Minibinder design against an ArsR-type helix-turn-helix protein

The target was an HTH arsR-type domain-containing protein from Candidatus Pacearchaeota, and the sequence used may represent just one domain of it.

Target sequence: MKDKSFFLQYLGDHPRIRILDFLMDNFALDFSMPQIAQGSSVAYTTLIEILPKLIKQEIIVETRKIGKSKLYKINLNNPIAKALFAIDIKLSEAAVQKEKIIV

The starting design was a minibinder of 68 residues: NMTALEKFREKYEEKEELYYKTREEIAEAKKTGKASKEELERLEDLESNLPWILSEMSKVLKRLEAQQ

The two are predicted to dock like this:
């Protein structure tokens, strides 16, 4: 049984938030655009519209190119990306605290 | 059947293992010269960010475990 992440539940289940959730869950890896679309469950045409904006904000960075495919990852050196990651950690703490109340 | 606390601890331990593995990969890449410049930069970026992540998660884990 797969539950929606707390990140999506609290911030809203929108394409941009899905993309960020996926890349933060996989912060150590870089991905092609098709891989991001599949992993985030966002339509490829929607990703084409959103990803350039996140790159301009430097929340996501291009890392390398394999053939004609550019790869991207979350940029944890960016203060906003760091704050988003901290929110995800805080939401995990809240989830644990909620579970302890339900005895 | 893992509790949310056990899941959080497992995620912390996975990132701790990732940190040490990343340091090993950097050392191997520098020793052999086989990694591309871009891959070494990615590994060093990861190595630079993991201490902060682990510190933040450790603080949370200590708080949660003290409540048991």
């Amino acid at each position: 049984m797969k539950d929606k992440s707390f990140f999506l539940q609290y911030l809203g289940d929108h394409p941009r938030i899905r993309i960020l959730d996926f890349l933060m869950d996989n912060f150590a890896l870089d991905f092609s655009m098709p891989q991001i679309a599949q992993g985030s469950s966002v339509a490829y045409t929607t990703l084409i519209e959103i990803l350039p904006k996140l790159i301009k904000q430097e929340i996501i960075v291009e890392t390398r190119k394999i053939g004609k495919s550019k790869l991207y990852k979350i940029n944890l050196n960016n203060p906003i990306a760091k704050a988003l990651f901290a929110i995800d950690i805080k939401l995990s703490e809240a989830a644990v605290q909620k579970e302890k109340i339900i005895v | 059947n893992m509790t949310a606390l056990e899941k959080f601890r497992e995620k912390y331990e996975e990132k701790e293992e990732l940190y040490y593995k990343t340091r090993e990969e950097i050392a191997e890449a520098k020793k052999t010269g086989k990694a591309s410049k871009e891959e070494l930069e990615r590994l060093e970026d990861l190595e630079s960010n993991l201490p902060w992540i682990l510190s933040e998660m450790s603080k949370v884990l200590k708080r949660l475990e003290a409540q048991q």

The site on the target ran along a helical stretch from K82 to K100, including F85, I89, E93 and V96, and took in the loop residues F27, A28, L76 and N77. The binder faced it with two helices. Every structure and every effect on binding described here was computed, not measured. Each candidate was made from the current lead, initially the starting design, and compared with it. Replacements always refer to binder residues.

The first candidate combined R9→Q and M57→Q and was less likely to bind, by the model. Position 9, in the first helix, had no lasting contact with the target in either form. Position 57, in the second helix, lay against target I89 both before and after. A polar amide is a poorer partner than methionine for that hydrocarbon side chain, which could explain the decline, although the two replacements were not tested separately.

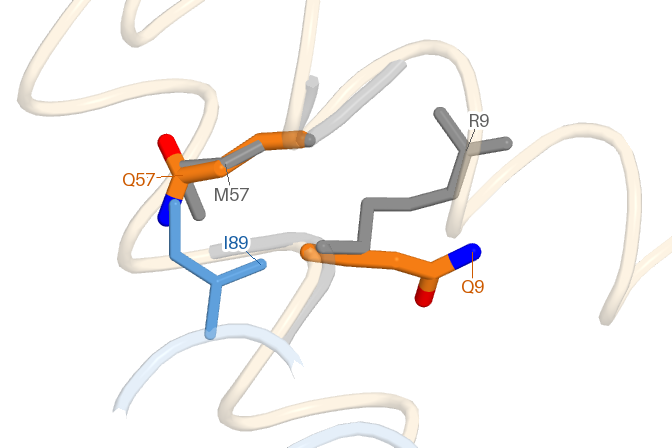
Binder replacements M57→Q and R9→Q with target I89, showing old side chains in gray, new ones in orange and target residues in blue. Only one of the repeated predictions is pictured each time, with dashes for its possible hydrogen bonds; some don't hold up in repeat predictions, and the text doesn't count them.

With K15→F and V60→M, the model rated binding far less likely. In the first helix, the new phenylalanine touched target F27, as the lysine had. In the second, V60 had rested against target I89 and E93, and the longer methionine also reached K90. Small shifts near the binder's ends accompanied this, including loss of the backbone hydrogen bond between binder L64 and target K100. Methionine may have been too large for a closely fitted position, but a contribution from K15→F could not be excluded.

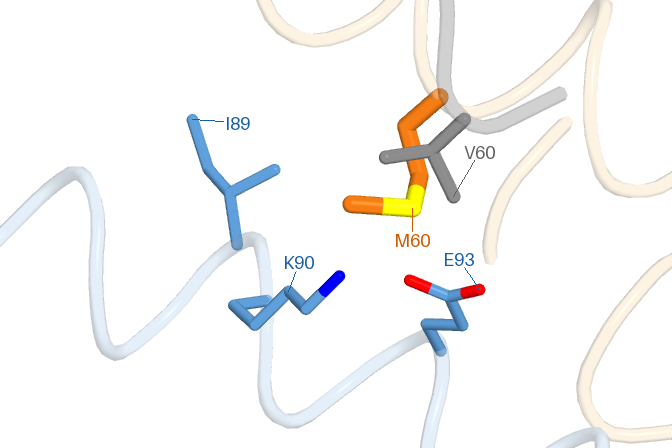
Binder V60→M with target I89, K90 and E93.

F8→Y together with Q67→K gave a candidate much less likely to bind, according to the model. F8, in the first helix, had lain against target I89 and S92, whereas tyrosine kept only S92. Position 67, at the end of the second helix, merely grazed target Q97 and K100 either way, and binder L64 lost its hydrogen bond to K100. The added hydroxyl may have drawn the ring away from I89, and a lysine near K100 may have brought some repulsion.

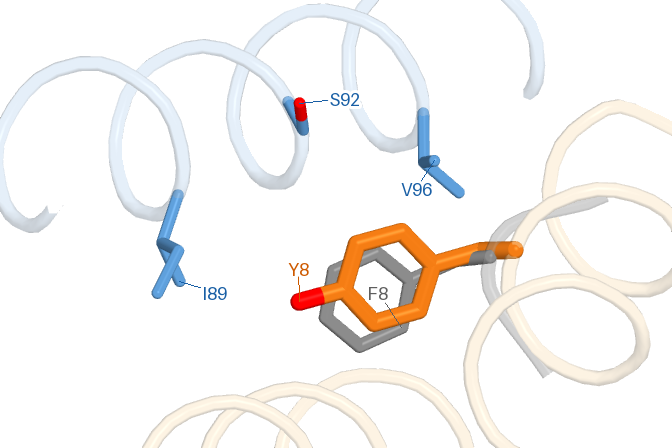
Binder F8→Y with target I89, S92 and V96.

L46→Q, on its own, made binding less likely in the model. This second-helix leucine had covered target F27 and A28. Glutamine left F27 and only brushed A28, and the hydrogen bond from binder L64 to target K100 disappeared as well. The result suggested that this nonpolar target loop was better served by a hydrophobic neighbor than by an amide.

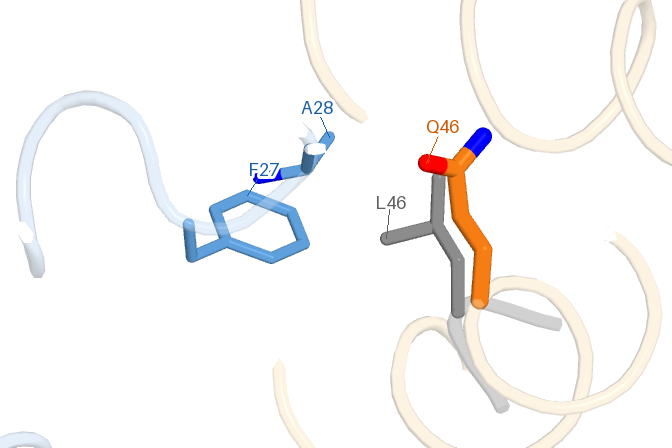
Binder L46→Q with target F27 and A28.

A candidate carrying E38→A and E56→I, both in the second helix, was about as likely to bind as the current lead, by the model. E38 had made only glancing contact with target T63 and R64, which alanine gave up. At position 56, isoleucine turned a marginal contact with target I89 into a proper one. Either both effects were small or they offset each other, and the pair was not carried forward.

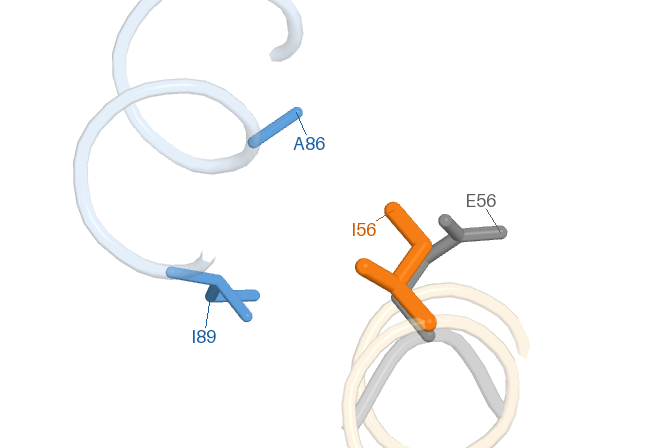
Binder E56→I with target A86 and I89.

L5→G left the modelled likelihood of binding essentially unchanged. The leucine, near the start of the first helix, had leaned on target V96, while glycine came only loosely near V96 and E99. Binder L64 also lost touch with target E93. Since a whole hydrophobic side chain could go at no clear cost, position 5 appeared peripheral, perhaps because binder A4 and L64 also covered V96.

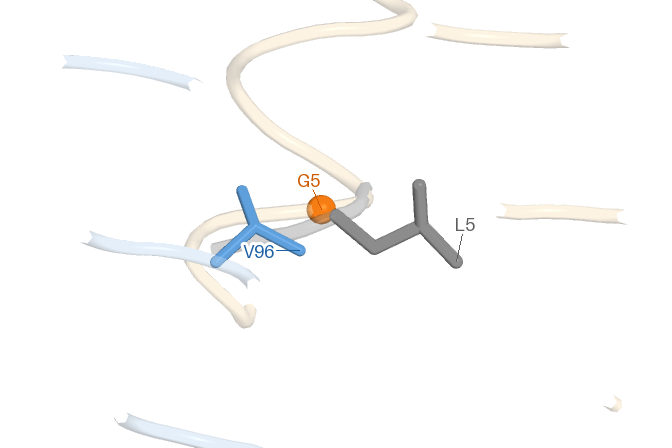
Binder L5→G with target V96.

After N49→V, the design was neither clearly more nor less likely to bind, by the model. The asparagine, in the second helix, had touched target L76 and formed a hydrogen bond with K82. Valine retained the L76 contact but could not make that bond. The bond may have been worth little, or a better nonpolar match with L76 may have made up for it. The starting design remained the current lead.

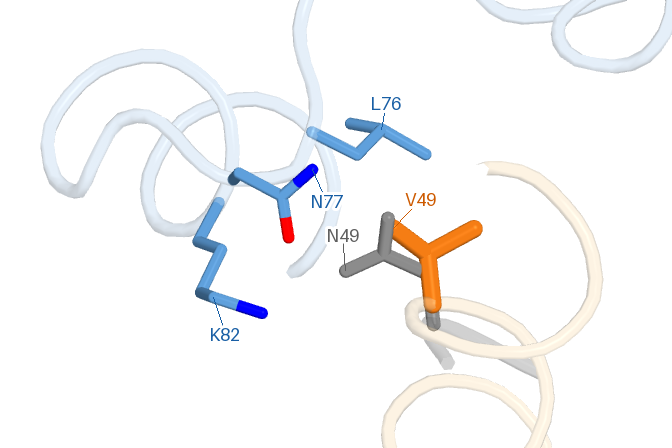
Binder N49→V with target L76, N77 and K82.

Pairing L46→Q with V60→A made the candidate far less likely to bind in the model. Q46 again lost target F27 while staying beside A28. Alanine at position 60 still met target E93 but fell short of I89. The decline was larger than with L46→Q alone, pointing to an additional cost from V60→A, plausibly because it left the hydrophobic I89 less well covered.

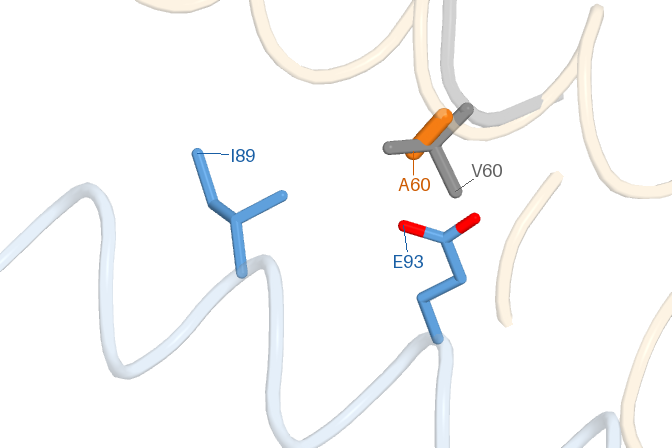
Binder V60→A with target I89 and E93.

P51→A with I53→L, both in the second helix, produced a candidate more likely to bind, by the model. Position 51 made no sustained target contact before or after, and leucine at 53 lay against target F27 and F85 just as isoleucine had. Elsewhere, binder W52 gained target L76 and binder A4 gained A95, while the salt bridge from binder D45 to target K73 and the bond from binder L64 to target K100 were lost. These contacts did not settle the cause. Proline interrupts a helix's backbone hydrogen bonding, so alanine may have steadied the helix, and leucine may have fitted the aromatic rings better. Both replacements were kept, and this became the current lead.

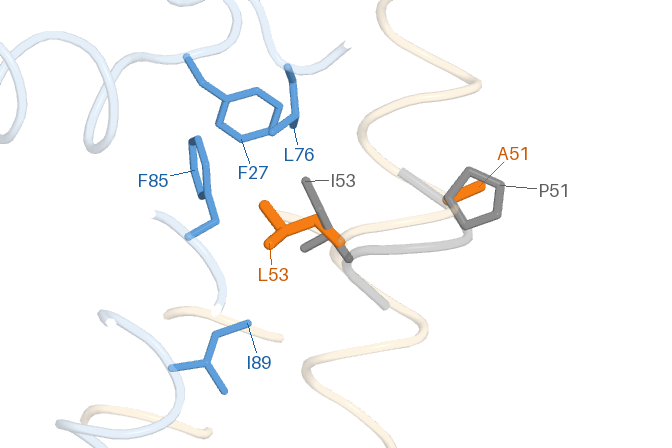
Binder I53→L and P51→A with target F27, L76, F85 and I89.

V60→Y alone left the design much less likely to bind, as the model judged it. Tyrosine kept valine's contacts with target I89 and E93 and added K90. In the first helix, binder A4 gained target E99 and binder K7 formed a salt bridge with target D3, so touching more of the target did not ensure a better prediction. Taken with the methionine and alanine candidates, this suggested a space of about valine's size, which a large ring would crowd and a methyl group would underfill.

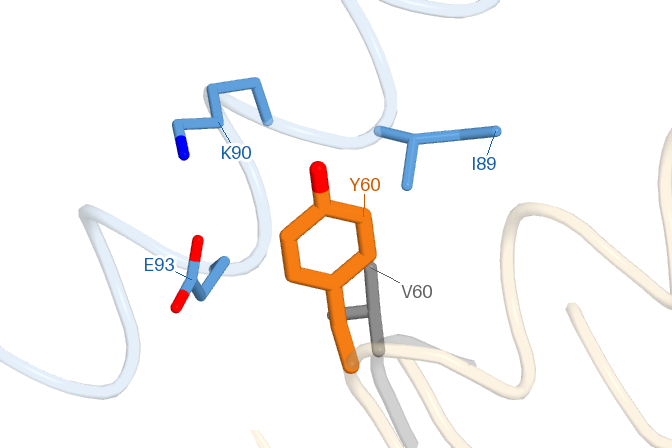
Binder V60→Y with target I89, K90 and E93.

The model found binding about equally likely with L5→F and Q67→E. Phenylalanine took over leucine's contact with target V96. In the current lead, Q67 made hydrogen bonds to target Q97 and K100; glutamate still bonded to both and formed a salt bridge with K100, while binder L64 lost target E93. An ion pair at the end of a helix may gain little because it competes with water. Position 5 again seemed tolerant, and neither replacement was retained.

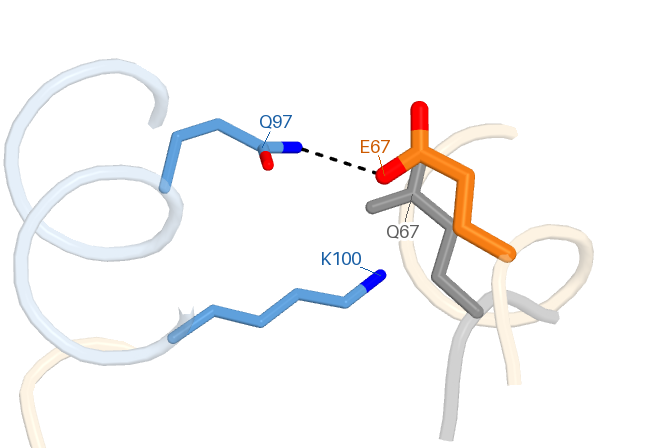
Binder Q67→E with target Q97 and K100.

F8→M combined with L64→E was far less likely to bind, by the model. Methionine only skimmed target I89 and S92, where the phenylalanine ring had sat firmly. L64, late in the second helix, had lain against target E93 and V96. Glutamate kept V96 and gained a hydrogen bond to Q97 and a salt bridge with K100, but it placed a negative charge beside E93. Binder V60 also lost target I89. Thinner hydrophobic cover and charge repulsion probably outweighed the new polar bonds, though each replacement's share was unknown.

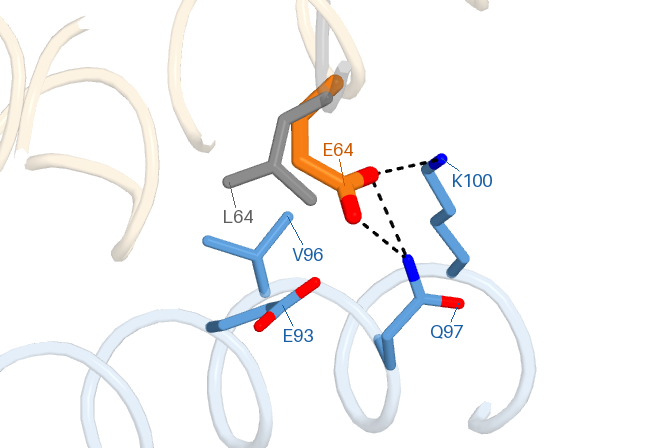
Binder L64→E with target E93, V96, Q97 and K100.

Introducing E56→R and R63→I into the second helix made binding less likely in the prediction. Position 56 stayed at the fringe of target I89. R63 had formed a salt bridge with target E93, whereas isoleucine had no stable target contact, and binder W52 also slipped off target L76. Losing the partner for E93 was a plausible cause, although reversing the charge at 56 could have mattered too.

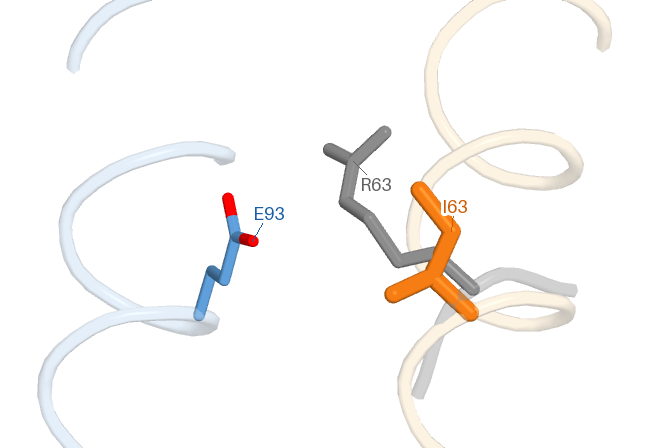
Binder R63→I with target E93.

With L50→Y, the model considered the design less likely to bind. This second-helix leucine had touched target F27, and tyrosine reached both F27 and A28. The contacts alone did not explain the decline. A rigid ring with a hydroxyl may have fitted this nonpolar loop less comfortably than leucine.

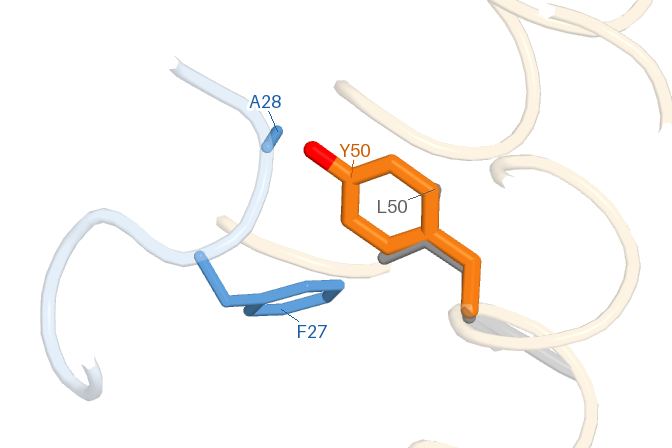
Binder L50→Y with target F27 and A28.

The replacements L53→G and R63→H yielded a design far less likely to bind, according to the model. Glycine all but abandoned target F27 and F85, and histidine traded the salt bridge with target E93 for faint contact with E93 and Q97. Binder M57 lost target I89, while binder K11 and K15 made new polar contacts with target D25. Glycine probably left a cavity and loosened the helix, and the shorter, mostly neutral histidine was a poor substitute for arginine's charge. Either could have contributed.

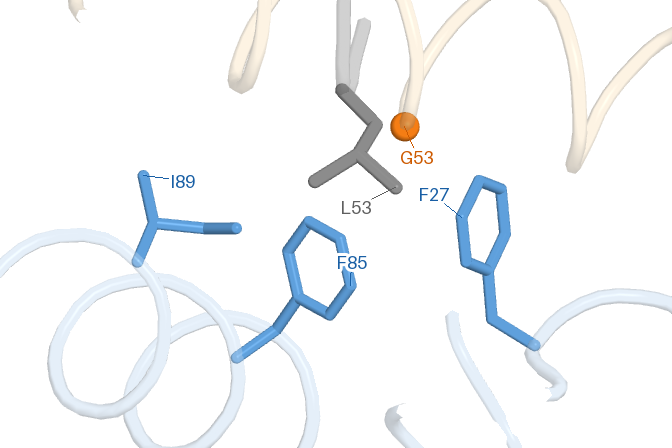
Binder L53→G with target F27, F85 and I89.

N49→F made the design more likely to bind, by the model. In the current lead, the asparagine touched only target L76. Phenylalanine kept that contact and extended to target F27, K82 and F85. Binder L18 also gained target F27 and binder A4 gained E99, while binder W52 gave up L76. The ring appeared to fill a largely hydrophobic hollow between the target's loops and helix. Valine had brought no change here in the starting design, suggesting that reach and shape mattered as well as nonpolar character. This replacement was kept.

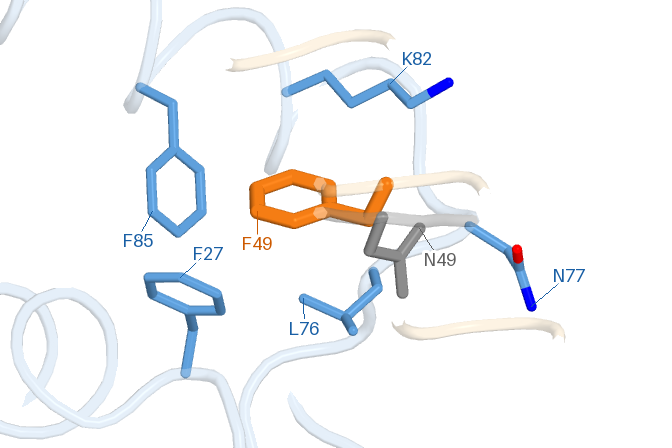
Binder N49→F with target F27, L76, N77, K82 and F85.

That candidate was the best overall. It differed from the start by N49→F, P51→A and I53→L, and the model rated it far more likely to bind than the starting design, with a confidently predicted interface.

Final sequence: NMTALEKFREKYEEKEELYYKTREEIAEAKKTGKASKEELERLEDLESFLAWLLSEMSKVLKRLEAQQ

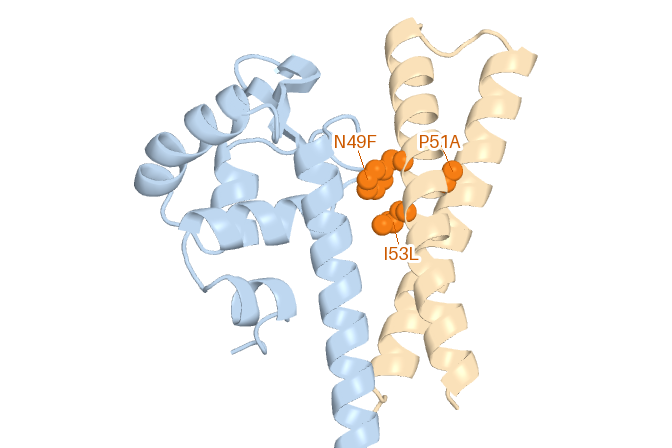
The whole final complex, with the target in pale blue, the binder in pale orange and the side chains that differ from the start as orange spheres.

For this target, the predictions favored hydrophobic side chains of well-matched size, mostly on the binder's second helix. Around target F27, L76 and F85, that meant an aromatic ring at binder position 49 and leucines at 46 and 50, with W52 alongside. Leucine at 53 and alanine in place of proline at 51 were favored as a pair. Around target I89, the preferred designs had a compact valine at binder position 60 and retained F8 and M57. Further along, they kept binder L64 against target V96 and binder R63 paired with target E93. The evidence for positions 8, 57, 63 and 64 came only from combined replacements, while position 5 appeared tolerant.

The predictions argued against a polar amide at binder position 46, tyrosine at 50, and either enlarging or shrinking V60. Less directly, they disfavored glycine at 53 and a negative charge beside target E93. Extra contacts and salt bridges at the rim were not enough to improve predicted binding, which seemed to depend most on a close fit over the target's nonpolar surface.